Substitutions in a minibinder against a Methylomonas Rap1a/Tai family immunity protein

The binder covered a mostly helical surface of the Rap1a/Tai family immunity protein from Methylomonas, where exposed hydrophobic side chains lay among charged ones. All structures and effects described here came from computation, and none was measured in an experiment.

Target sequence: MMKFLTKLTKISCALIMSTIVLCECAYANANTPKINEDSVDLQAKIFLDEFVSSDSNTRKAARLYLLGVLDATEGRVWCGFKTLKTATLNEFIFEHMKKLEPTQLERRASVVIEESLKKSFPCREKP

Starting 65-residue binder: SEKEKLLELVKEAKETGSGRDPDVQRFISDTYMRLDYELLKNPDPKKAKIIRELRKIIIELREEL

Predicted starting complex, target first:
Amino acid sequence: MMKFLTKLTKISCALIMSTIVLCECAYANANTPKINEDSVDLQAKIFLDEFVSSDSNTRKAARLYLLGVLDATEGRVWCGFKTLKTATLNEFIFEHMKKLEPTQLERRASVVIEESLKKSFPCREKP
Amino acid sequence: SEKEKLLELVKEAKETGSGRDPDVQRFISDTYMRLDYELLKNPDPKKAKIIRELRKIIIELREEL
């Protein structure tokens, strides 16, 4: 039995282990939304990029983040749930955010979203 | 291609009168925003031309609905 064959087996295992690790890192980065359960202090830039993503899972994460901001702020900061469709709200938020300078997109997404909603759909003064 | 998909949607919307379906309206809105955002990234002239063609089709689809 050749010692050469045993040596080749050890080398092959090390190469396989290295390639598996590299593939896993590439796979995890390729299709993972940046918005997740740990997205504290989410930047507006990250939100905007994923909000209009062609990948439906990525886009859904951003849309659910937005839904939370909408629920927390409607009636206090802005008003319109009874009359506005979510598609309309999405477009107004997009139009506001696409015009922002890069430094403004470093701010927290929820703050920028609130500013858009307050500008577009202010609440009327209550009696 | 995405162009061929959009043109099929225009034809289907005309034939079925399905233009006020909320899911169709959401698709149109999402596609419009994505294409507009891609133009903001200053793509090369060939890519920009394709995106503008797609944007024209999505605008036409919105108008049919």

The binder's second helix supplied most of the starting contacts, with Arg62 reaching over from the third. Each variant was made from the incumbent, the best design up to that point, and compared with it. All substitutions were in the binder.

Asp30Arg + Arg34Ala + Asp36Pro greatly reduced predicted binding, and no reliable complex emerged. Asp30 had formed salt bridges with the target's Arg59 and Arg63, Arg34 had rested on its Ser54, and Asp36 had met its Phe94 and Lys98. Placing arginine among arginines and proline within a helix could each have done harm.

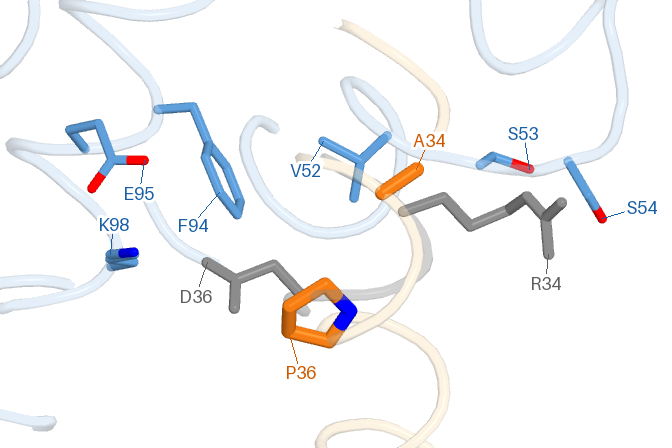
Asp36Pro and Arg34Ala on the earlier pose near target Ser54, Phe94 and Lys98, with old side chains gray, new ones orange and target residues blue. The close-ups each come from a single predicted structure, whose polar contacts are dashed; the discussion ignores those that don't recur across predictions.

Leu9Phe + Asn42Glu + Leu61Phe improved predicted binding and became the incumbent. None of the original residues had steadily touched the target. The pose shifted, and Phe9, in the first helix, settled against the target's Leu15 and Ile16. Those hydrophobic residues suit an aromatic ring, although its contribution was not separated from the other changes.

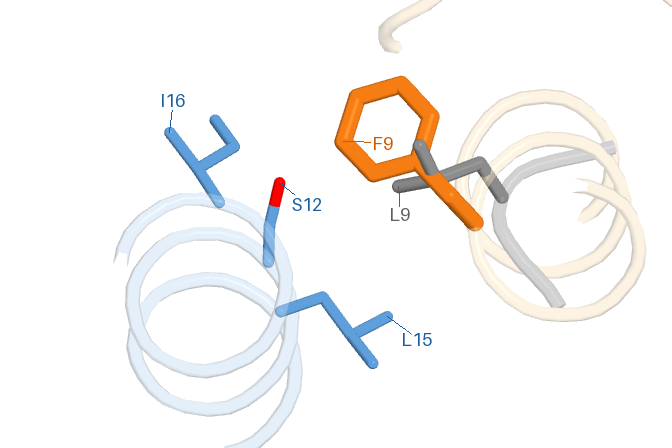
Leu9Phe by target Leu15 and Ile16, with the old binder laid onto the new pose.

Asp30Val + Arg62Pro was predicted to diminish binding sharply, leaving the pose uncertain. Valine could not replace the salt bridges to the target's Arg59 and Arg63. Proline removed the charge that had paired with the target's Glu91 and may also have distorted the third helix.

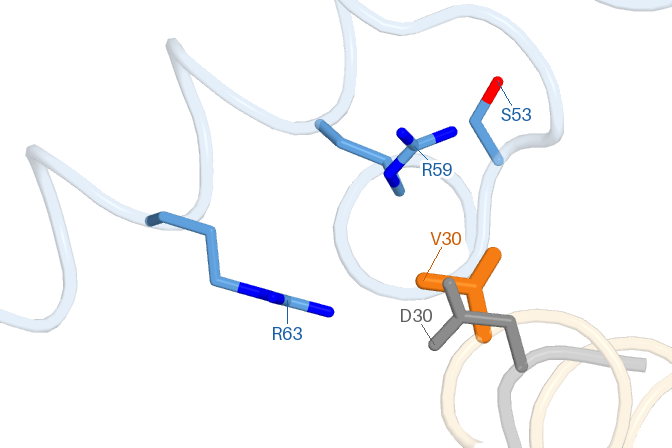
Asp30Val beside target Ser53, Arg59 and Arg63.

Lys5Arg + Leu39Ala was expected to help, and both substitutions were carried forward. Lys5 had lain against the target's Leu22, whereas Arg5 had no stable partner, and position 39 had none before or after. The pose moved again, but the contacts did not explain the gain.

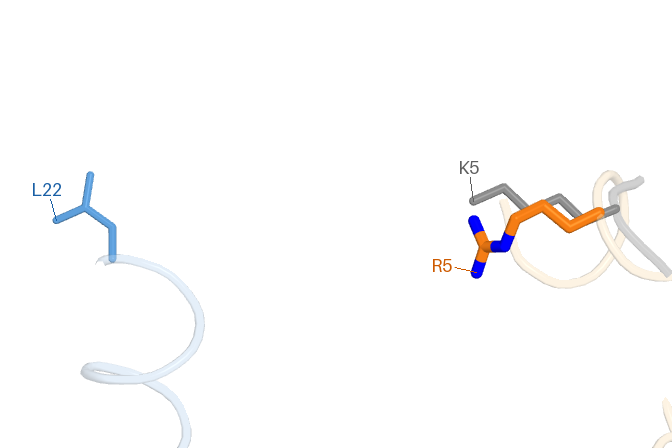
Lys5Arg near target Leu22.

With Ser29Pro + Asp30Arg + Asp36Asn, predicted binding fell steeply and the binder could not be placed reliably. Ser29 had hydrogen-bonded to the target's Glu91, which proline's side chain cannot do. The other substitutions removed the negative charges facing the target's Arg59, Arg63 and Lys98, probably compounding the damage.

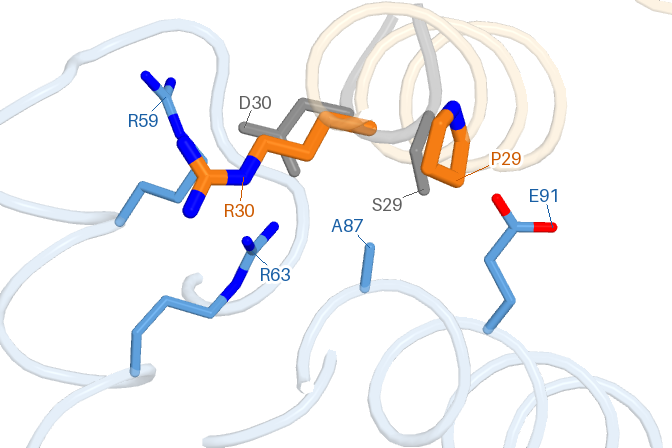
Asp30Arg and Ser29Pro on the earlier pose, near target Arg59, Arg63 and Glu91.

Gln25Tyr + Asp30Glu + Glu63Lys was expected to hurt badly. In a shifted pose, Tyr25 gained contact with the target's Ala87, while position 63 stayed unengaged. Glu30 kept the salt bridge to the target's Arg63 but lost Arg59, suggesting that side-chain length mattered as well as charge. Binder Arg26 also lost its hydrogen bond to target Thr86.

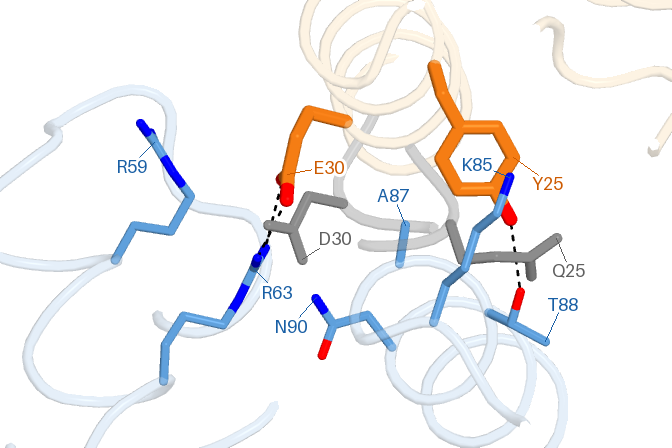
Asp30Glu and Gln25Tyr near target Arg59, Arg63 and Ala87, with the old binder laid onto the new pose.

For Arg26Leu + Arg34Met + Asp36Val, predicted binding was much reduced, with no dependable docking arrangement. Hydrophobic side chains replaced residues that had hydrogen-bonded to the target's Thr86, leaned on its Ser54 and paired with its Lys98. These polar partners probably had little use for the added grease.

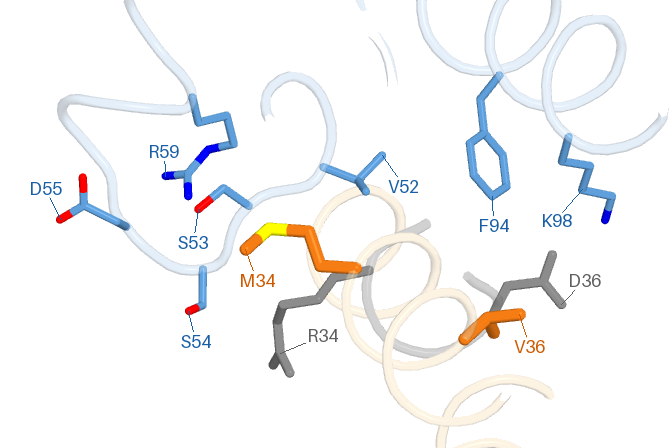
Asp36Val and Arg34Met on the earlier pose, near target Ser54, Phe94 and Lys98.

Asp30Asn + Arg62Ser was predicted to diminish binding greatly. Asn30 still touched the target's Arg59 and hydrogen-bonded to its Arg63, but being neutral it formed no salt bridges. Ser62 no longer reached the target's Glu91. As the pose shifted, binder Arg26 and Met33 lost target Thr86 and Asn90, respectively. Hydrogen bonding seemed a poor replacement for charge pairing.

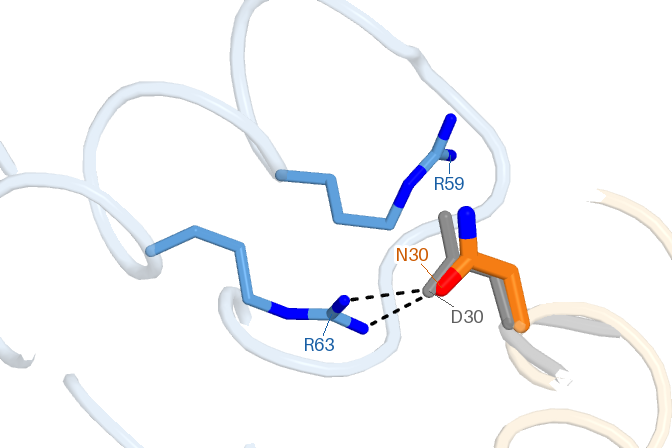
Asp30Asn by target Arg59 and Arg63, with the old binder laid onto the new pose.

Arg26Glu + Arg34Glu + Asp36Glu brought a large drop in predicted binding. Glu34 still lay on the target's Ser54, and Glu36 retained both its Phe94 contact and its Lys98 salt bridge. Glu26 escaped the like-charge approach to the target's Arg63 but lost the bond to Thr86. That loss, the altered pose or the extra negative charge may have been responsible.

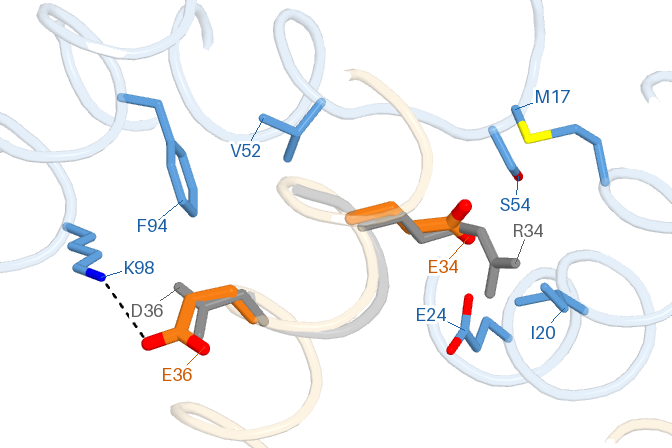
Asp36Glu and Arg34Glu near target Ser54, Phe94 and Lys98, with the old binder laid onto the new pose.

Asp30Phe + Tyr32His + Asp36Pro was expected to hurt severely and yielded no trustworthy complex. Tyr32 had only grazed the target's Glu95, so the likelier causes were the removal of the aspartates facing its Arg59, Arg63 and Lys98, and the proline within the contact helix.

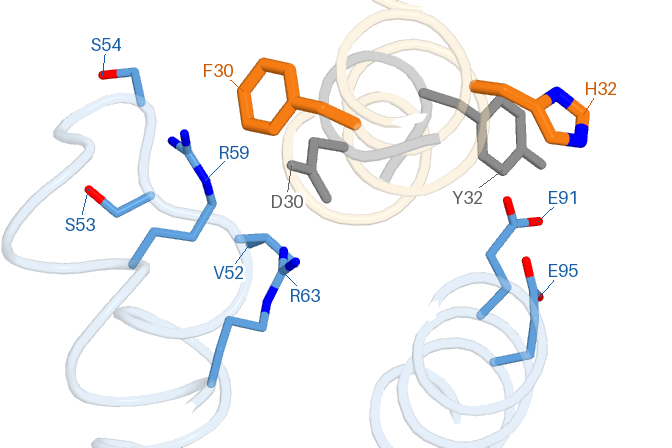
Asp30Phe and Tyr32His on the earlier pose, near target Arg59, Arg63 and Glu95.

Ser29His + Arg34Ile + Leu40Ser strongly reduced predicted binding. His29 kept the hydrogen bond to the target's Glu91 and added contact with its Ala87, while Ile34 spread across target Val52, Ser53, Ser54 and Arg59. Ser40 gave up only a faint touch on target Lys98. The contacts offered no clear explanation, but the pose had shifted, and touching more residues did not mean a better predicted fit.

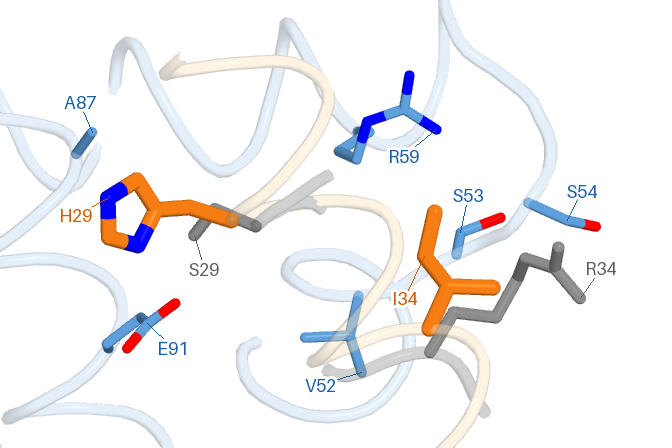
Arg34Ile and Ser29His beside target Val52, Ser54, Ala87 and Glu91.

After Arg34Asn + Asp36Asn + Tyr37Val, predicted binding was far weaker and the pose unresolved. Tyr37 had covered the target's Leu48, Val52 and Phe94 and hydrogen-bonded to its Asp49. Valine was probably too small to span that patch, while the asparagines shortened the side chain facing target Ser54 and neutralized the partner of target Lys98.

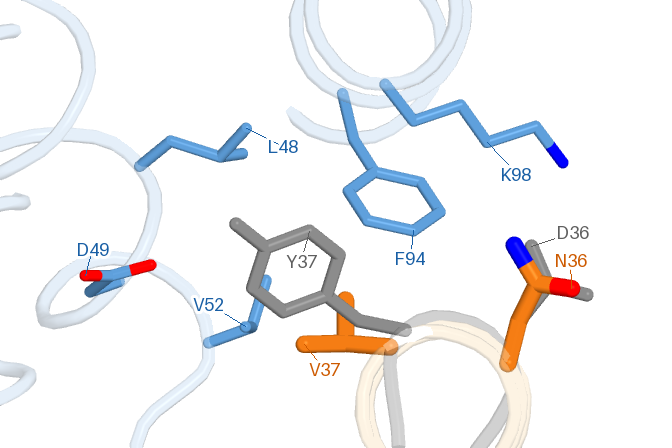
Tyr37Val and Asp36Asn on the earlier pose, near target Leu48, Val52, Phe94 and Lys98.

Met33Ser + Arg34Ile + Tyr37Phe was predicted to diminish binding heavily, again without a credible pose. Met33 had nestled against the target's Asn90, Glu91 and Phe94, where serine would probably leave a gap. Phe37 kept the ring but lacked the hydroxyl for target Asp49, and Ile34 altered the side chain at target Ser54. Their separate costs remained unknown.

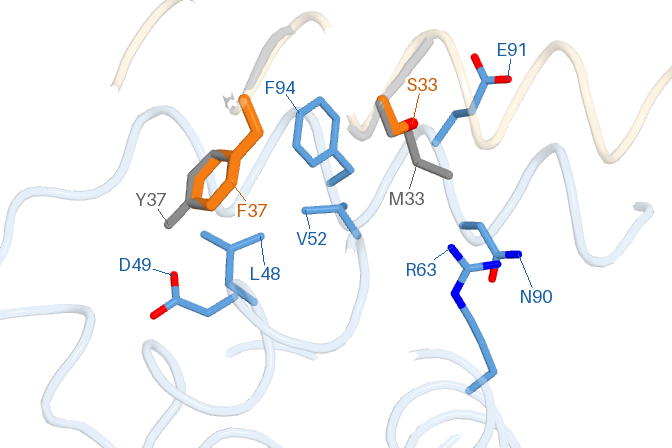
Met33Ser and Tyr37Phe on the earlier pose, near target Asp49, Asn90, Glu91 and Phe94.

Ser1Asp + Ile28Phe left predicted binding much reduced. Neither position engaged the target before or after, and binder Leu40 even gained contact with target Lys98, so the interface did not account for the loss. A bulky ring at position 28 might have disturbed the binder's own packing.

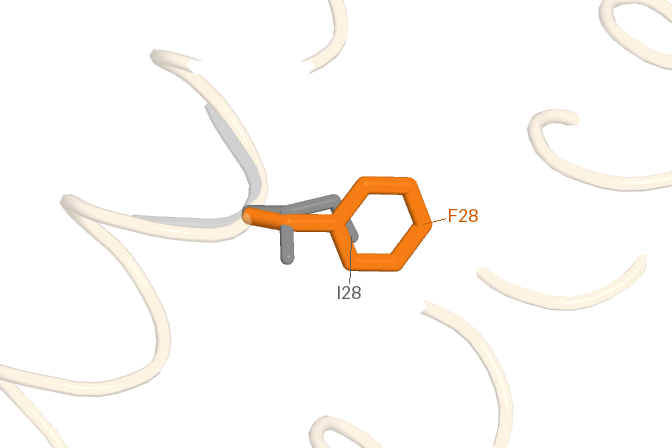
Ile28Phe, with no target residue close enough to be drawn.

Leu54Asn + Arg55Glu + Lys56Ser was predicted to boost binding and took over as the incumbent. These third-helix positions made no lasting target contact in either form. Elsewhere, binder Tyr32 came to lie on the target's Phe94 and hydrogen-bond to its Glu95, and binder Leu40 packed against its Lys98. The benefit was presumably indirect, perhaps through better seating of the second helix.

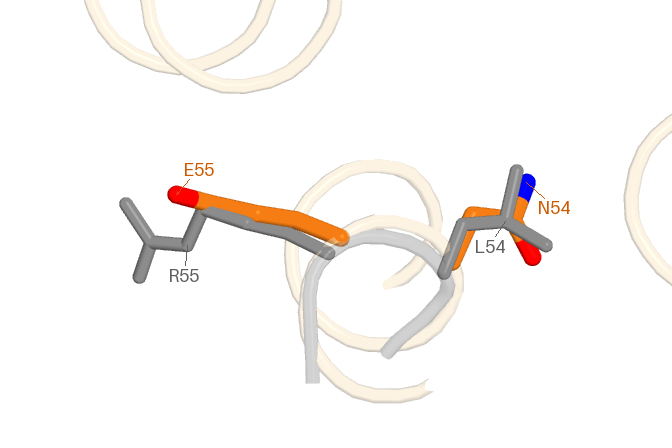
Leu54Asn and Arg55Glu, with no target residue within drawing range.

Ile51Leu + Ile59Leu + Glu60Lys left predicted binding essentially unchanged, so the incumbent stayed. These third-helix residues had no persistent target partners before or after, which may be why even a charge reversal was tolerated.

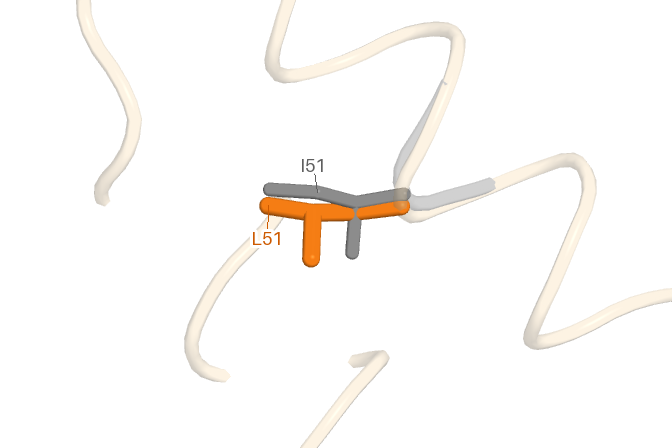
Ile51Leu, with the old binder laid onto the new pose and no target residue near enough to show.

Ser29His + Met33Gln + Lys41Ala was expected to hurt greatly, and no convincing pose was found. Met33 by then also touched the target's Val52, and polar glutamine probably suited the Val52 and Phe94 surface less well. Alanine removed Lys41's salt bridge to target Asp49, along with its proximity to target Lys45, while histidine added bulk beside target Glu91.

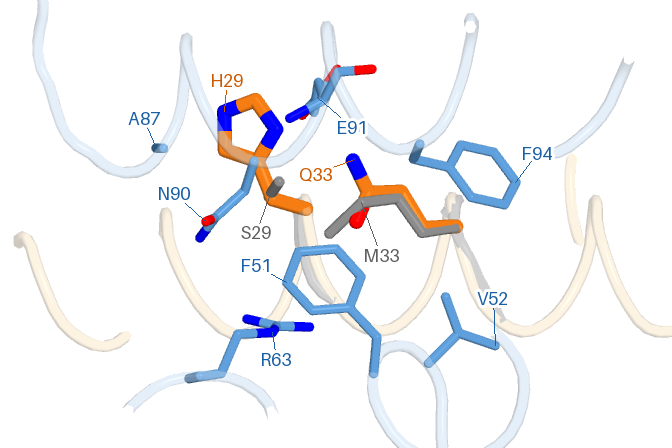
Met33Gln and Ser29His on the earlier pose, near target Val52, Glu91 and Phe94.

Ser29Asn + Tyr32Leu + Leu40Arg reduced predicted binding by a wide margin. Asn29 only brushed the target's Ala87 and Glu91, without serine's hydrogen bond, and Leu32 lost tyrosine's contacts with target Phe94 and Glu95. Arg40 still lay against target Lys98 but brought like charges together. Binder Met33 also lost contact with target Glu91.

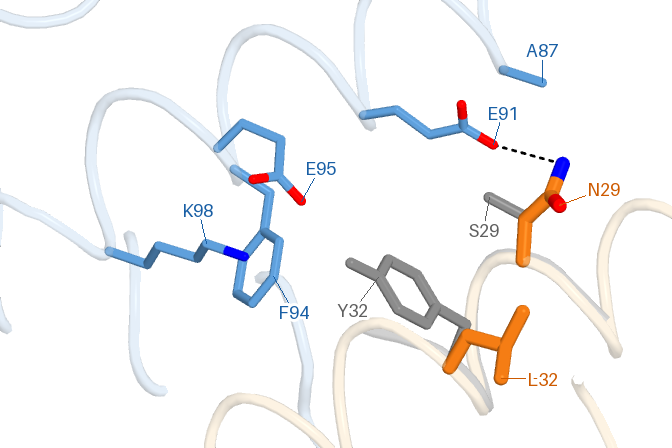
Tyr32Leu and Ser29Asn beside target Ala87, Glu91, Phe94 and Glu95.

The best design overall carried Lys5Arg + Leu9Phe + Leu39Ala + Asn42Glu + Leu54Asn + Arg55Glu + Lys56Ser + Leu61Phe. Its predicted binding was greatly improved over the start, and its interface was modelled with confidence. None of the substituted residues, Phe9 included, was among its steady contacts.

Final binder: SEKERLLEFVKEAKETGSGRDPDVQRFISDTYMRLDYEALKEPDPKKAKIIRENESIIIEFREEL

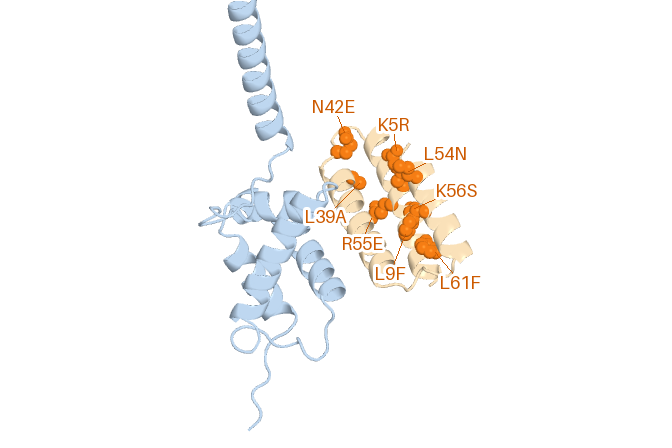
The whole final complex, with the target pale blue, the binder pale orange and side chains differing from the start as orange spheres.

The predictions favored preserving the second helix's contact face, though grouped substitutions left each position's importance an inference. At its center, binder Met33 and Tyr37 supplied a flexible hydrophobic chain and a large ring for the target's Leu48, Val52 and Phe94. Binder Tyr32 added a ring against target Phe94 and a hydroxyl for Glu95, and binder Leu40 offered an uncharged surface to target Lys98.

Around that center, the predictions favored a short acid at binder position 30 for the target's Arg59 and Arg63, and an acid at 36 for its Lys98. Small, polar Ser29 and positive Arg62 suited the target's Glu91, and Lys41 suited its Asp49. Every variant that replaced binder Arg26 or Arg34 also fared poorly. The predictions argued against prolines in the contact helices, neutralized or reversed salt bridges, and smaller or more polar residues over the hydrophobic patch. The computed gains came from changes outside this face that left its side chains in place.